User: The target is a cyanobacterial helix-turn-helix domain protein: MLIYEAFHNTLKRYDISGKALARVAGVSESLVSQFRHGKKGVTDEMLDNLLQAMQKIAPGARKHFCSLVAGELVEGAGVENAIKEISAEDIPELLMAIARCCKSGESQVLQV

The starting binder is a nanobody, numbered sequentially along its chain: QVQLQESGGGLVQPGGSLRLSCAASGSTISNYVLGWYRQDPGKGRELVALIDPDGDADYAGSVKGRFTISRDNAKNTVYLEMSSLKPEDTAVYYCNAILPQGGGIPLTFWGQGTQVTVSS

This is the structural model for those sequences.
């Protein structure tokens, strides 16, 4: 599942409107709409900002997004298990971002 | 910072109605995204309804058509009108306020919760 598809599906799963997310994240509705429909990409920093806003609106949404992304990497496995099974050479910022997404928001066991 | 206090919870029969209120103090709520959440014992809090500063509301699918969120900025209060209540709606209900920070992590504030019990 592509990143923007996982983002879109997570918003729908948790009943989060693009307007509500844009307001909480401090970005335009156009940015949210173009990204969630695959019209434009976002930077890693913008994606993290959008996911943090999503988590504030709906606890558990960030974990759900991360599990959708990881589902393409390891069939049916949990996100943390998927990350542990992937070789380090395939893990630049994207896979590290997935590991951060799986954090519940209060635990910092995996950070330095 | 804003402080939130819920009221209006209680025991109601299936099919009944309740109105929850959340009074805010310490800050005006006009720029906040406001919400109602609920929590069963041993589970995480789930979104019930959300209302933005322009008055646009979003609802969880399980409550659409039965619950209405509204805000009264002059009274610094957000409401949840609940109708056609079911035993599955039994939970502690929490008021939530989110203040966007423009490029930073949004600030989030929670009330202490009010119990709603739907039982015959």
């Amino acid at each position: 599942m592509l990143i923007y598809e996982a983002f879109h599906n997570t918003l729908k799963r948790y009943d989060i409107s693009g307007k509500a997310l844009a307001r909480v994240a401090g970005v335009s509705e156009s940015l949210v709409s173009q990204f969630r429909h695959g019209k434009k990409g976002v930077t890693d920093e913008m994606l993290d900002n959008l996911l943090q806003a999503m988590q504030k609106i709906a606890p558990g949404a960030r974990k759900h997004f991360c599990s959708l992304v990881a589902g393409e990497l390891v069939e049916g496995a949990g996100v943390e298990n998927a990350i542990k099974e992937i070789s380090a050479e395939d893990i630049p910022e994207l896979l590290m971002a997935i590991a951060r997404c799986c954090k519940s928001g209060e635990s910092q066991v995996l950070q330095v | 910072q804003v402080q939130l206090q819920e009221s209006g919870g209680g025991l109601v029969q299936p099919g009944g109605s309740l109105r929850l209120s959340c009074a805010a103090s310490g800050s005006t709520i006009s720029n906040y995204v406001l919400g109602w959440y609920r929590q069963d014992p041993g589970k995480g809090r789930e979104l019930v309804a959300l209302i933005d500063p322009d008055g646009d509301a979003d609802y969880a699918g399980s409550v659409k058509g039965r619950f209405t969120i509204s805000r009264d900025n002059a009274k610094n209060t957000v409401y949840l009108e609940m109708s056609s209540l079911k035993p599955e709606d039994t939970a502690v209900y929490y008021c939530n306020a989110i203040l966007p920070q423009g490029g930073g992590i949004p600030l989030t504030f929670w009330g202490q919760g009010t119990q709603v019990t739907v039982s015959s």

Where do they meet?

Model: The site spans the target's helical residues Lys19, Arg23, Val24, Lys56 and Ile57, with nearby loops. The nanobody's CDR2 aspartates face the positive Lys19 and Arg23, while CDR3 lies against Val24, Lys56 and Ile57. All structures and binding changes here are computed predictions, not measurements.

User: What happens with valine in place of the binder's Leu50 and leucine in place of Pro100?

Model: The variant ranks far worse. Leu50 in CDR2 rests against the target's Ile57, and Pro100 in CDR3 against Val24, but afterwards no reliable complex is predicted. Shorter reach or lost loop rigidity could be responsible.

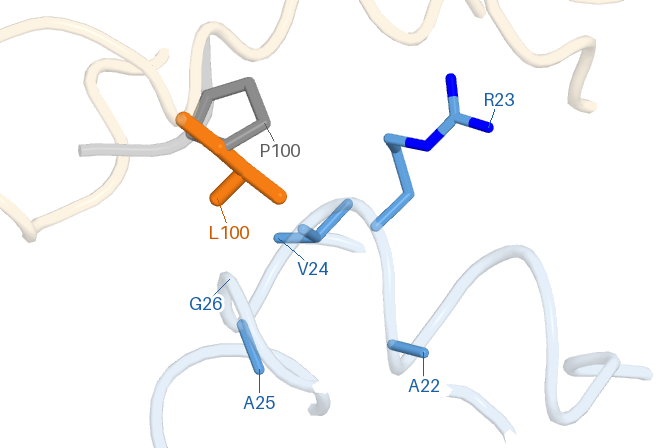
Leucine (orange) in place of Pro100 (gray), overlaid on the earlier complex near target Arg23 and Val24 (blue). Throughout, dashed lines are the polar contacts of just the one model drawn; some don't hold up in repeat predictions, and the text doesn't count them.

User: And serine in place of Gly102, in CDR3?

Model: Predicted affinity increases, making this the best design so far. Either residue only grazes the target's Gly26, but the binder's Thr108 now meets target Lys56. Serine may help indirectly by restricting the loop.

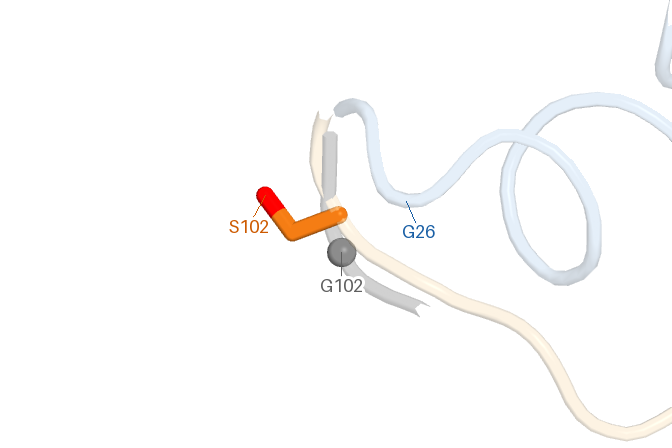
Serine in place of Gly102, beside target Gly26.

User: How about tyrosine in place of Leu50, with histidine in place of Gly103?

Model: It ranks about the same and is not kept. Leu50 here only brushes the target's Ala20 and Ile57, whereas the larger tyrosine lies against Ala20 and Arg23 as the binder docks differently. Histidine loses glycine's faint touch on target Asn49.

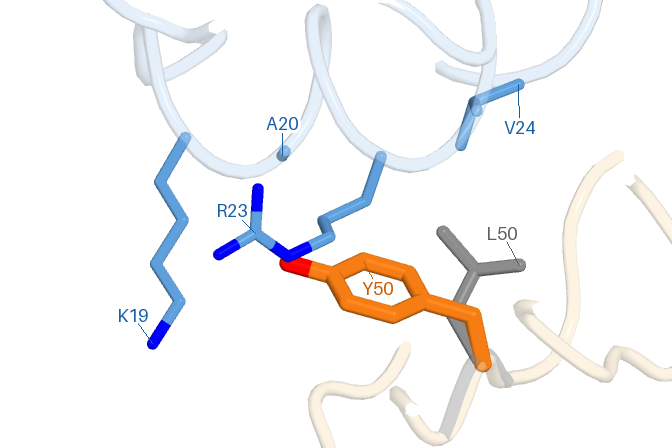
Tyrosine in place of Leu50 near target Ala20 and Arg23, with the old binder overlaid on the new arrangement.

User: Methionine in place of Leu50 and leucine in place of Gly103?

Model: This pair is predicted to impair binding greatly, leaving no trustworthy complex. Both original residues touch the target only lightly, so lost contacts explain little.

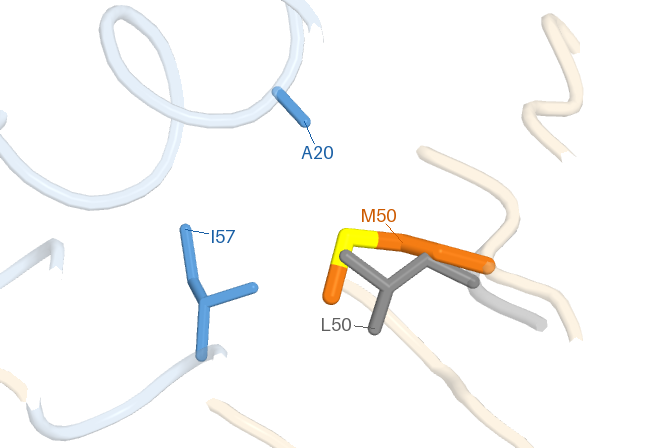
Methionine in place of Leu50, near target Ala20 and Ile57.

User: What about methionine in place of Pro106 and glutamate in place of Thr108?

Model: By the model, it is far less likely to bind. In CDR3, Pro106 nestles against the target's Val24, Ala53 and Lys56, and Thr108 against Lys56. Glutamate could in principle pair with that lysine, yet no dependable arrangement emerges.

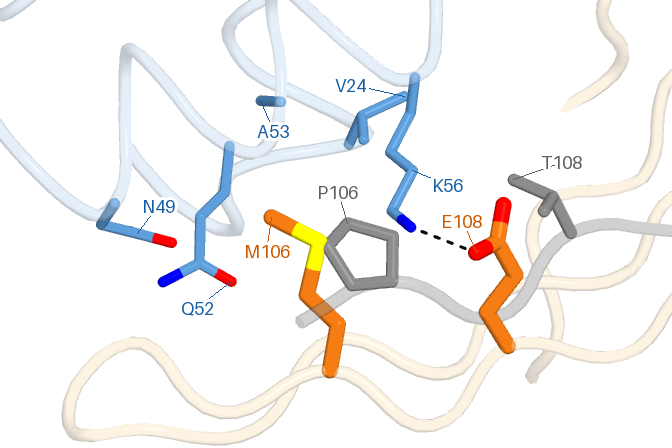
Methionine and glutamate in place of Pro106 and Thr108, near target Val24, Ala53 and Lys56.

User: Suppose we put isoleucine in place of Ser30, glutamine in place of Asp52 and asparagine in place of Gln101?

Model: Together they are predicted to improve binding, and all are carried forward. Position 30 in CDR1 makes no lasting contact either way. The binder's Gln52 lies along target Lys19 and hydrogen-bonds to Arg23, both of which Asp52 only skims, and Asp54 gains a salt bridge to Lys19. Where Gln101 grazes the target, the shorter Asn101 hydrogen-bonds to Asn49 and the backbone of Val24 and Ala25. These polar contacts may explain the gain, though no mutation is isolated.

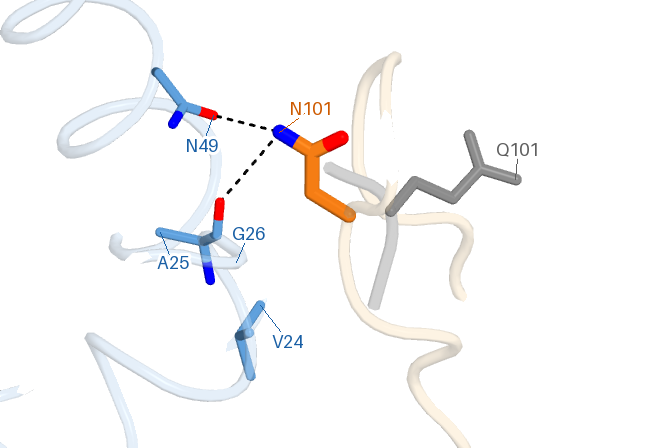
Asparagine in place of Gln101, near target Val24, Ala25 and Asn49.

User: Next, leucine in place of Val33, tryptophan in place of Pro53 and glutamine in place of Ile98?

Model: Predicted affinity decreases sharply, with no credible docking. Val33 in CDR1 contacts the target's Val24, Pro53 contacts Arg23, and Ile98 in CDR3 sits among Val24, Lys56 and Ile57. Added bulk or polarity may disrupt this largely nonpolar fit.

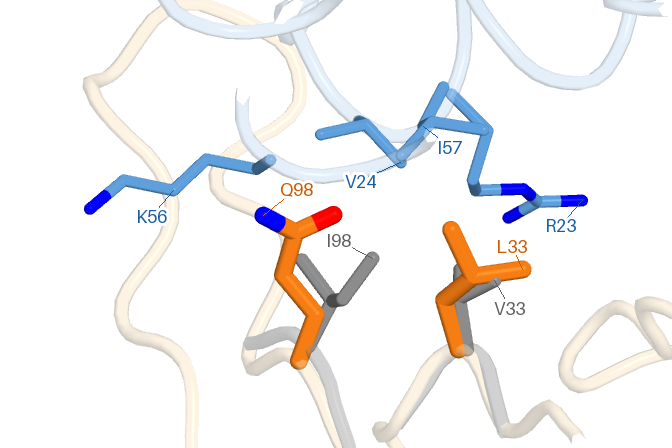
Glutamine and leucine in place of Ile98 and Val33, overlaid on the earlier complex near target Val24 and Ile57.

User: Glutamate in place of Asp56, with aspartate in place of Ile98?

Model: That ranks far worse, and the model cannot place the binder reliably. Asp56 in CDR2 forms a salt bridge with the target's Lys19, and glutamate keeps the charge but lengthens the reach. Aspartate at 98 would put a charge against target Val24 and Ile57, plausibly the greater cost.

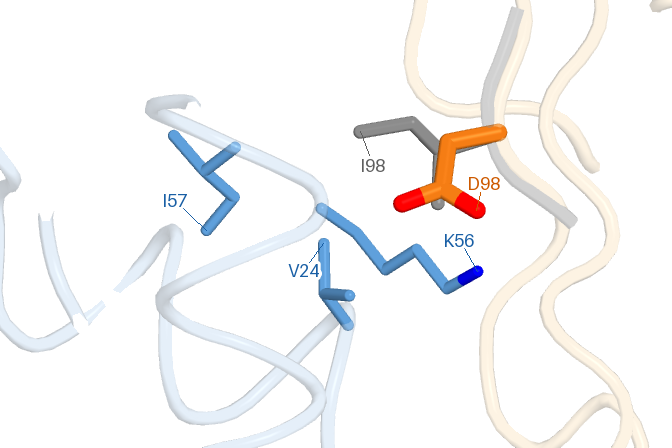
Aspartate in place of Ile98, overlaid on the earlier complex near target Val24, Lys56 and Ile57.

User: And glutamate in place of Asp58, with threonine in place of Ile98?

Model: The variant is much less likely to bind, by the model, and its placement is uncertain. Glutamate might overshoot the hydrogen bond from Asp58 in CDR2 to the target's Ser17. Threonine is branched like isoleucine but offers less nonpolar surface.

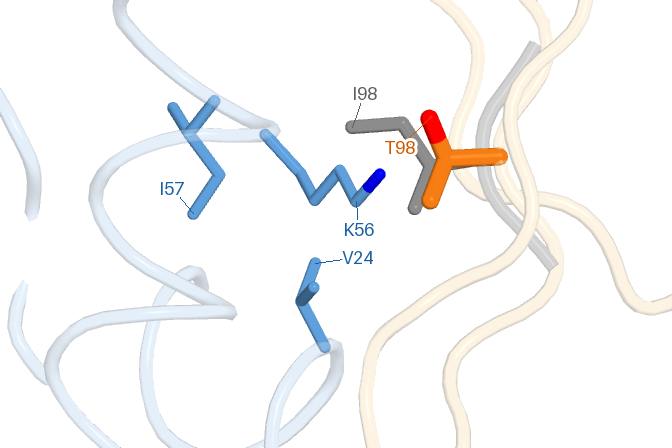
Threonine in place of Ile98, overlaid on the earlier complex near target Val24, Lys56 and Ile57.

User: What does proline in place of Thr108 do alone?

Model: It is predicted to impair binding severely. Thr108 leans on the target's Lys56, and with proline no convincing complex forms. Proline restricts the backbone, which may not suit this version of the binder.

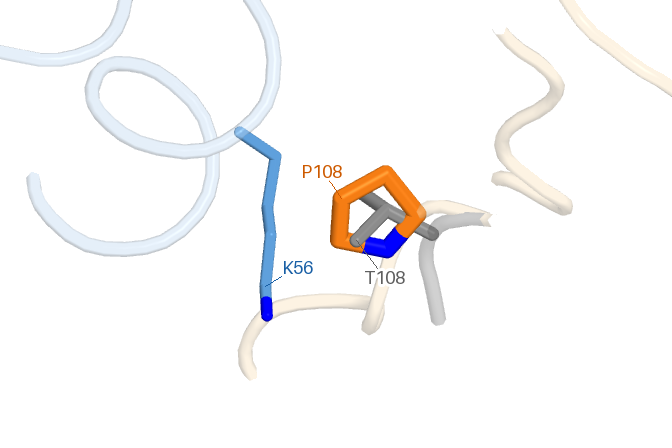
Proline in place of Thr108, overlaid on the earlier complex beside target Lys56.

User: Glutamine in place of Pro53 and aspartate in place of Ile105?

Model: This ranks better and becomes the best design so far. Gln53 keeps proline's contact with the target's Arg23. Asp105 in CDR3 only brushes target Gln52, which isoleucine rests on, and Asn101 loses its bond to target Asn49. The contacts do not explain the gain.

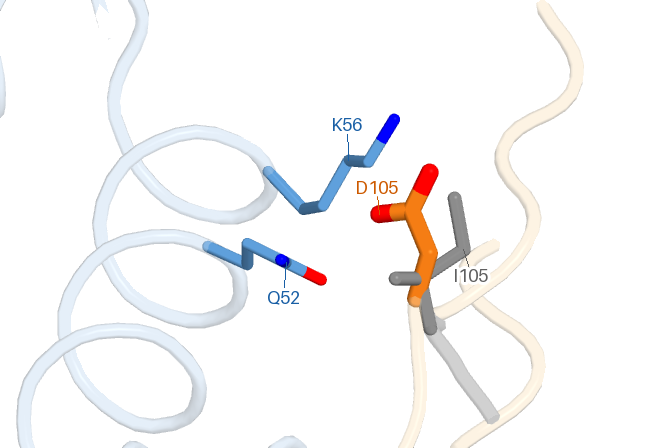
Aspartate in place of Ile105, near target Gln52 and Lys56.

User: What of leucine in place of Asn96, valine in place of Ile98 and phenylalanine in place of Gly104?

Model: Predicted affinity decreases steeply, and no reliable complex remains. Asn96 grazes the target's Lys56 and Gly104 has no stable partner, so Ile98 has the most contact to lose. Valine may underfill its space, though either other CDR3 mutation could distort the loop.

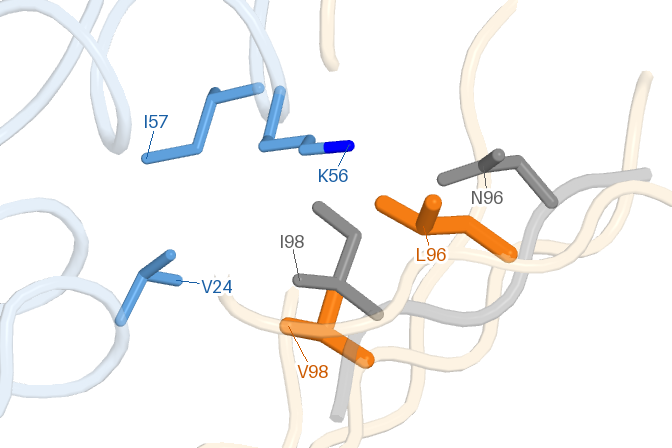
Valine and leucine in place of Ile98 and Asn96, near target Val24, Lys56 and Ile57.

User: And proline in place of Thr108, now that Gln53 and Asp105 are present?

Model: It ranks worse. Proline keeps threonine's contact with the target's Lys56, and Ser102 gains a hydrogen bond there. However, Pro106 leaves target Val24 and Lys56, and Asp54 loses its salt bridge to Lys19, which may outweigh the gain.

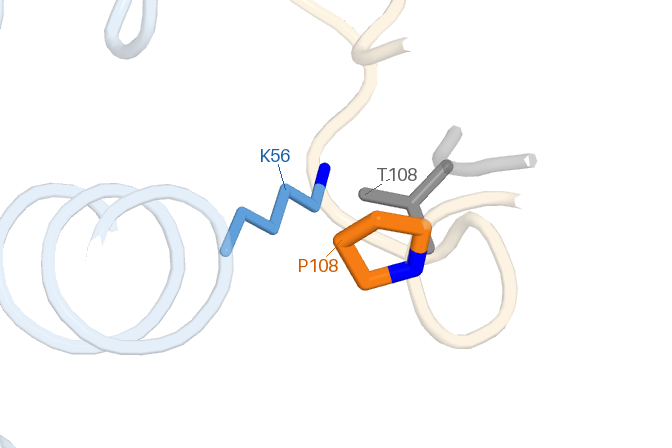
Proline in place of Thr108, beside target Lys56.

User: What if proline in place of Thr108 comes with aspartate in place of the binder's Gln52?

Model: The pair is predicted to impair binding. Asp52 forms a salt bridge with the target's Arg23 but gives up glutamine's contact with Lys19, and Asp54 loses its bridge to that lysine. Pro108 only skims target Lys56, although Leu99's backbone bonds to it. Tyr37 and Pro106 also lose contacts, so the new bonds apparently cannot compensate.

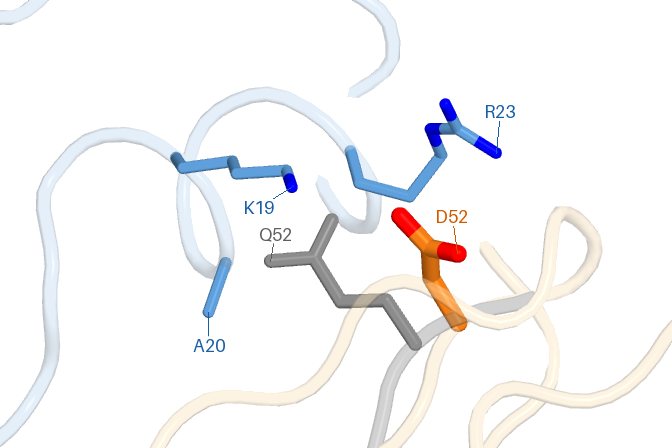
Aspartate in place of the binder's Gln52, near target Lys19 and Arg23.

User: And proline in place of both Gln53 and Thr108?

Model: The variant is more likely to bind, by the model, and is now the best design so far. Pro53 touches the target's Arg23 more lightly than glutamine does. Pro108 stays against target Lys56, which gains hydrogen bonds from Ser102 and the Gly103 backbone, while Pro100 and Pro106 leave Val24. CDR3 seems to trade nonpolar contact for hydrogen bonding. Pro108 depends on context: the earlier variants adding it alone differ from this one only by Ile105 or by Gln53.

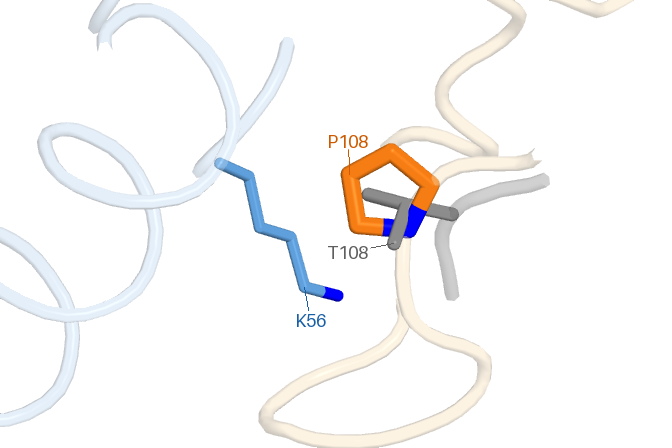
Proline in place of Thr108, next to target Lys56.

User: Aspartate in place of the binder's Gln52, with serine in place of Gly103?

Model: Predicted affinity decreases greatly. Aspartate still touches the target's Arg23 but lacks glutamine's hydrogen bond. The backbone bonds to target Lys56 from positions 103 and 106 disappear, though Ser102 gains one. Glycine may permit a turn that serine resists, but either mutation could be responsible.

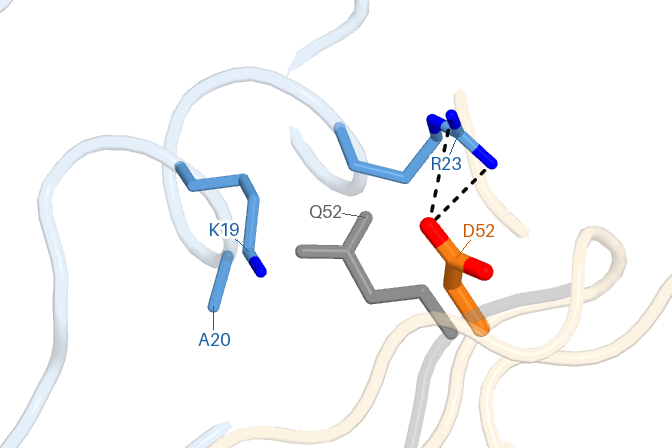
Aspartate in place of the binder's Gln52, by target Lys19, Ala20 and Arg23.

User: Serine in place of Asp54, by itself?

Model: It ranks far worse. Asp54 in CDR2 forms salt bridges with the target's Lys19 and Arg23, whereas neutral serine holds neither. Pro106 also loses its backbone bond to target Lys56. As a lone mutation, this suggests the negative charge is an anchor.

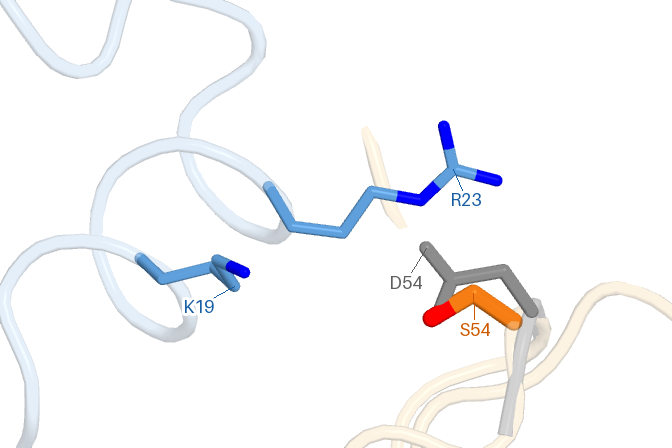
Serine in place of Asp54, near target Lys19 and Arg23.

User: Asparagine in place of Pro108?

Model: By the model, it is far less likely to bind. Asparagine keeps contact with the target's Lys56 and bonds to its backbone, and Pro106 settles against that lysine. But the backbone bonds from Gly103 to target Lys56 and from Gly104 to target Gln52 vanish. In this background, proline probably holds the loop in shape.

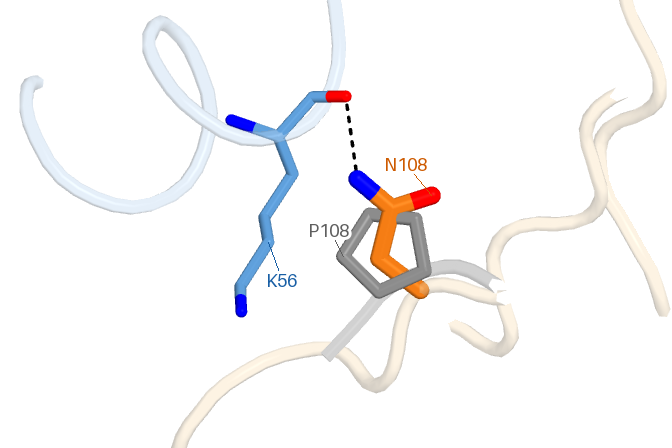
Asparagine in place of Pro108, beside target Lys56.

User: Which design is best overall?

Model: The variant carrying Ile30, Gln52, Asn101, Ser102, Asp105 and Pro108, with Pro53 restored. It ranks far better than the start, and its interface is predicted with confidence: QVQLQESGGGLVQPGGSLRLSCAASGSTIINYVLGWYRQDPGKGRELVALIQPDGDADYAGSVKGRFTISRDNAKNTVYLEMSSLKPEDTAVYYCNAILPNSGGDPLPFWGQGTQVTVSS

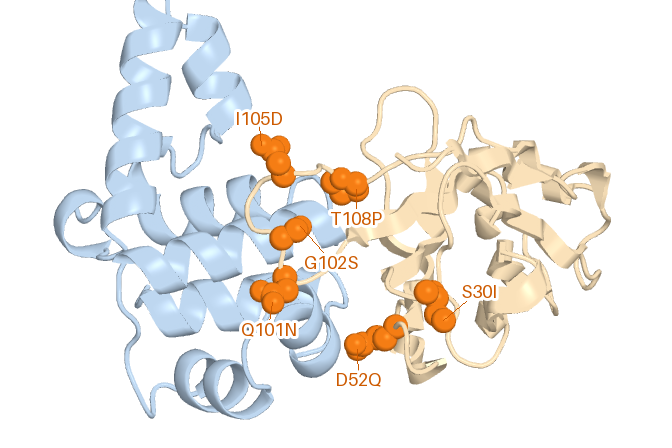
The final complex, with the target pale blue, the binder pale orange and side chains that differ from the start as orange spheres.

User: What does this target want from a binder?

Model: The predictions favor acidic CDR2 side chains facing the target's Lys19 and Arg23, most clearly Asp54, supported by Asp56. Beside them, the binder's neutral Gln52 hydrogen-bonds to Arg23, and Asp58 to target Ser17.

They also favor nonpolar cover for the target's Val24 and Ile57, supplied by Val33, Tyr37 and Ile98. Every variant replacing Ile98 ranks far worse, although each carries other mutations.

In CDR3, shape appears to matter most: Asn101 bonds to the target's Val24 backbone, while Ser102, Gly103, Pro106 and Pro108 gather around Lys56. Proline at 108 is favored only with both Pro53 and Asp105 present. The predictions argue against removing the charge at 54, shrinking Ile98 or making it polar, and adding a single hydrogen bond at the expense of the loop's backbone contacts.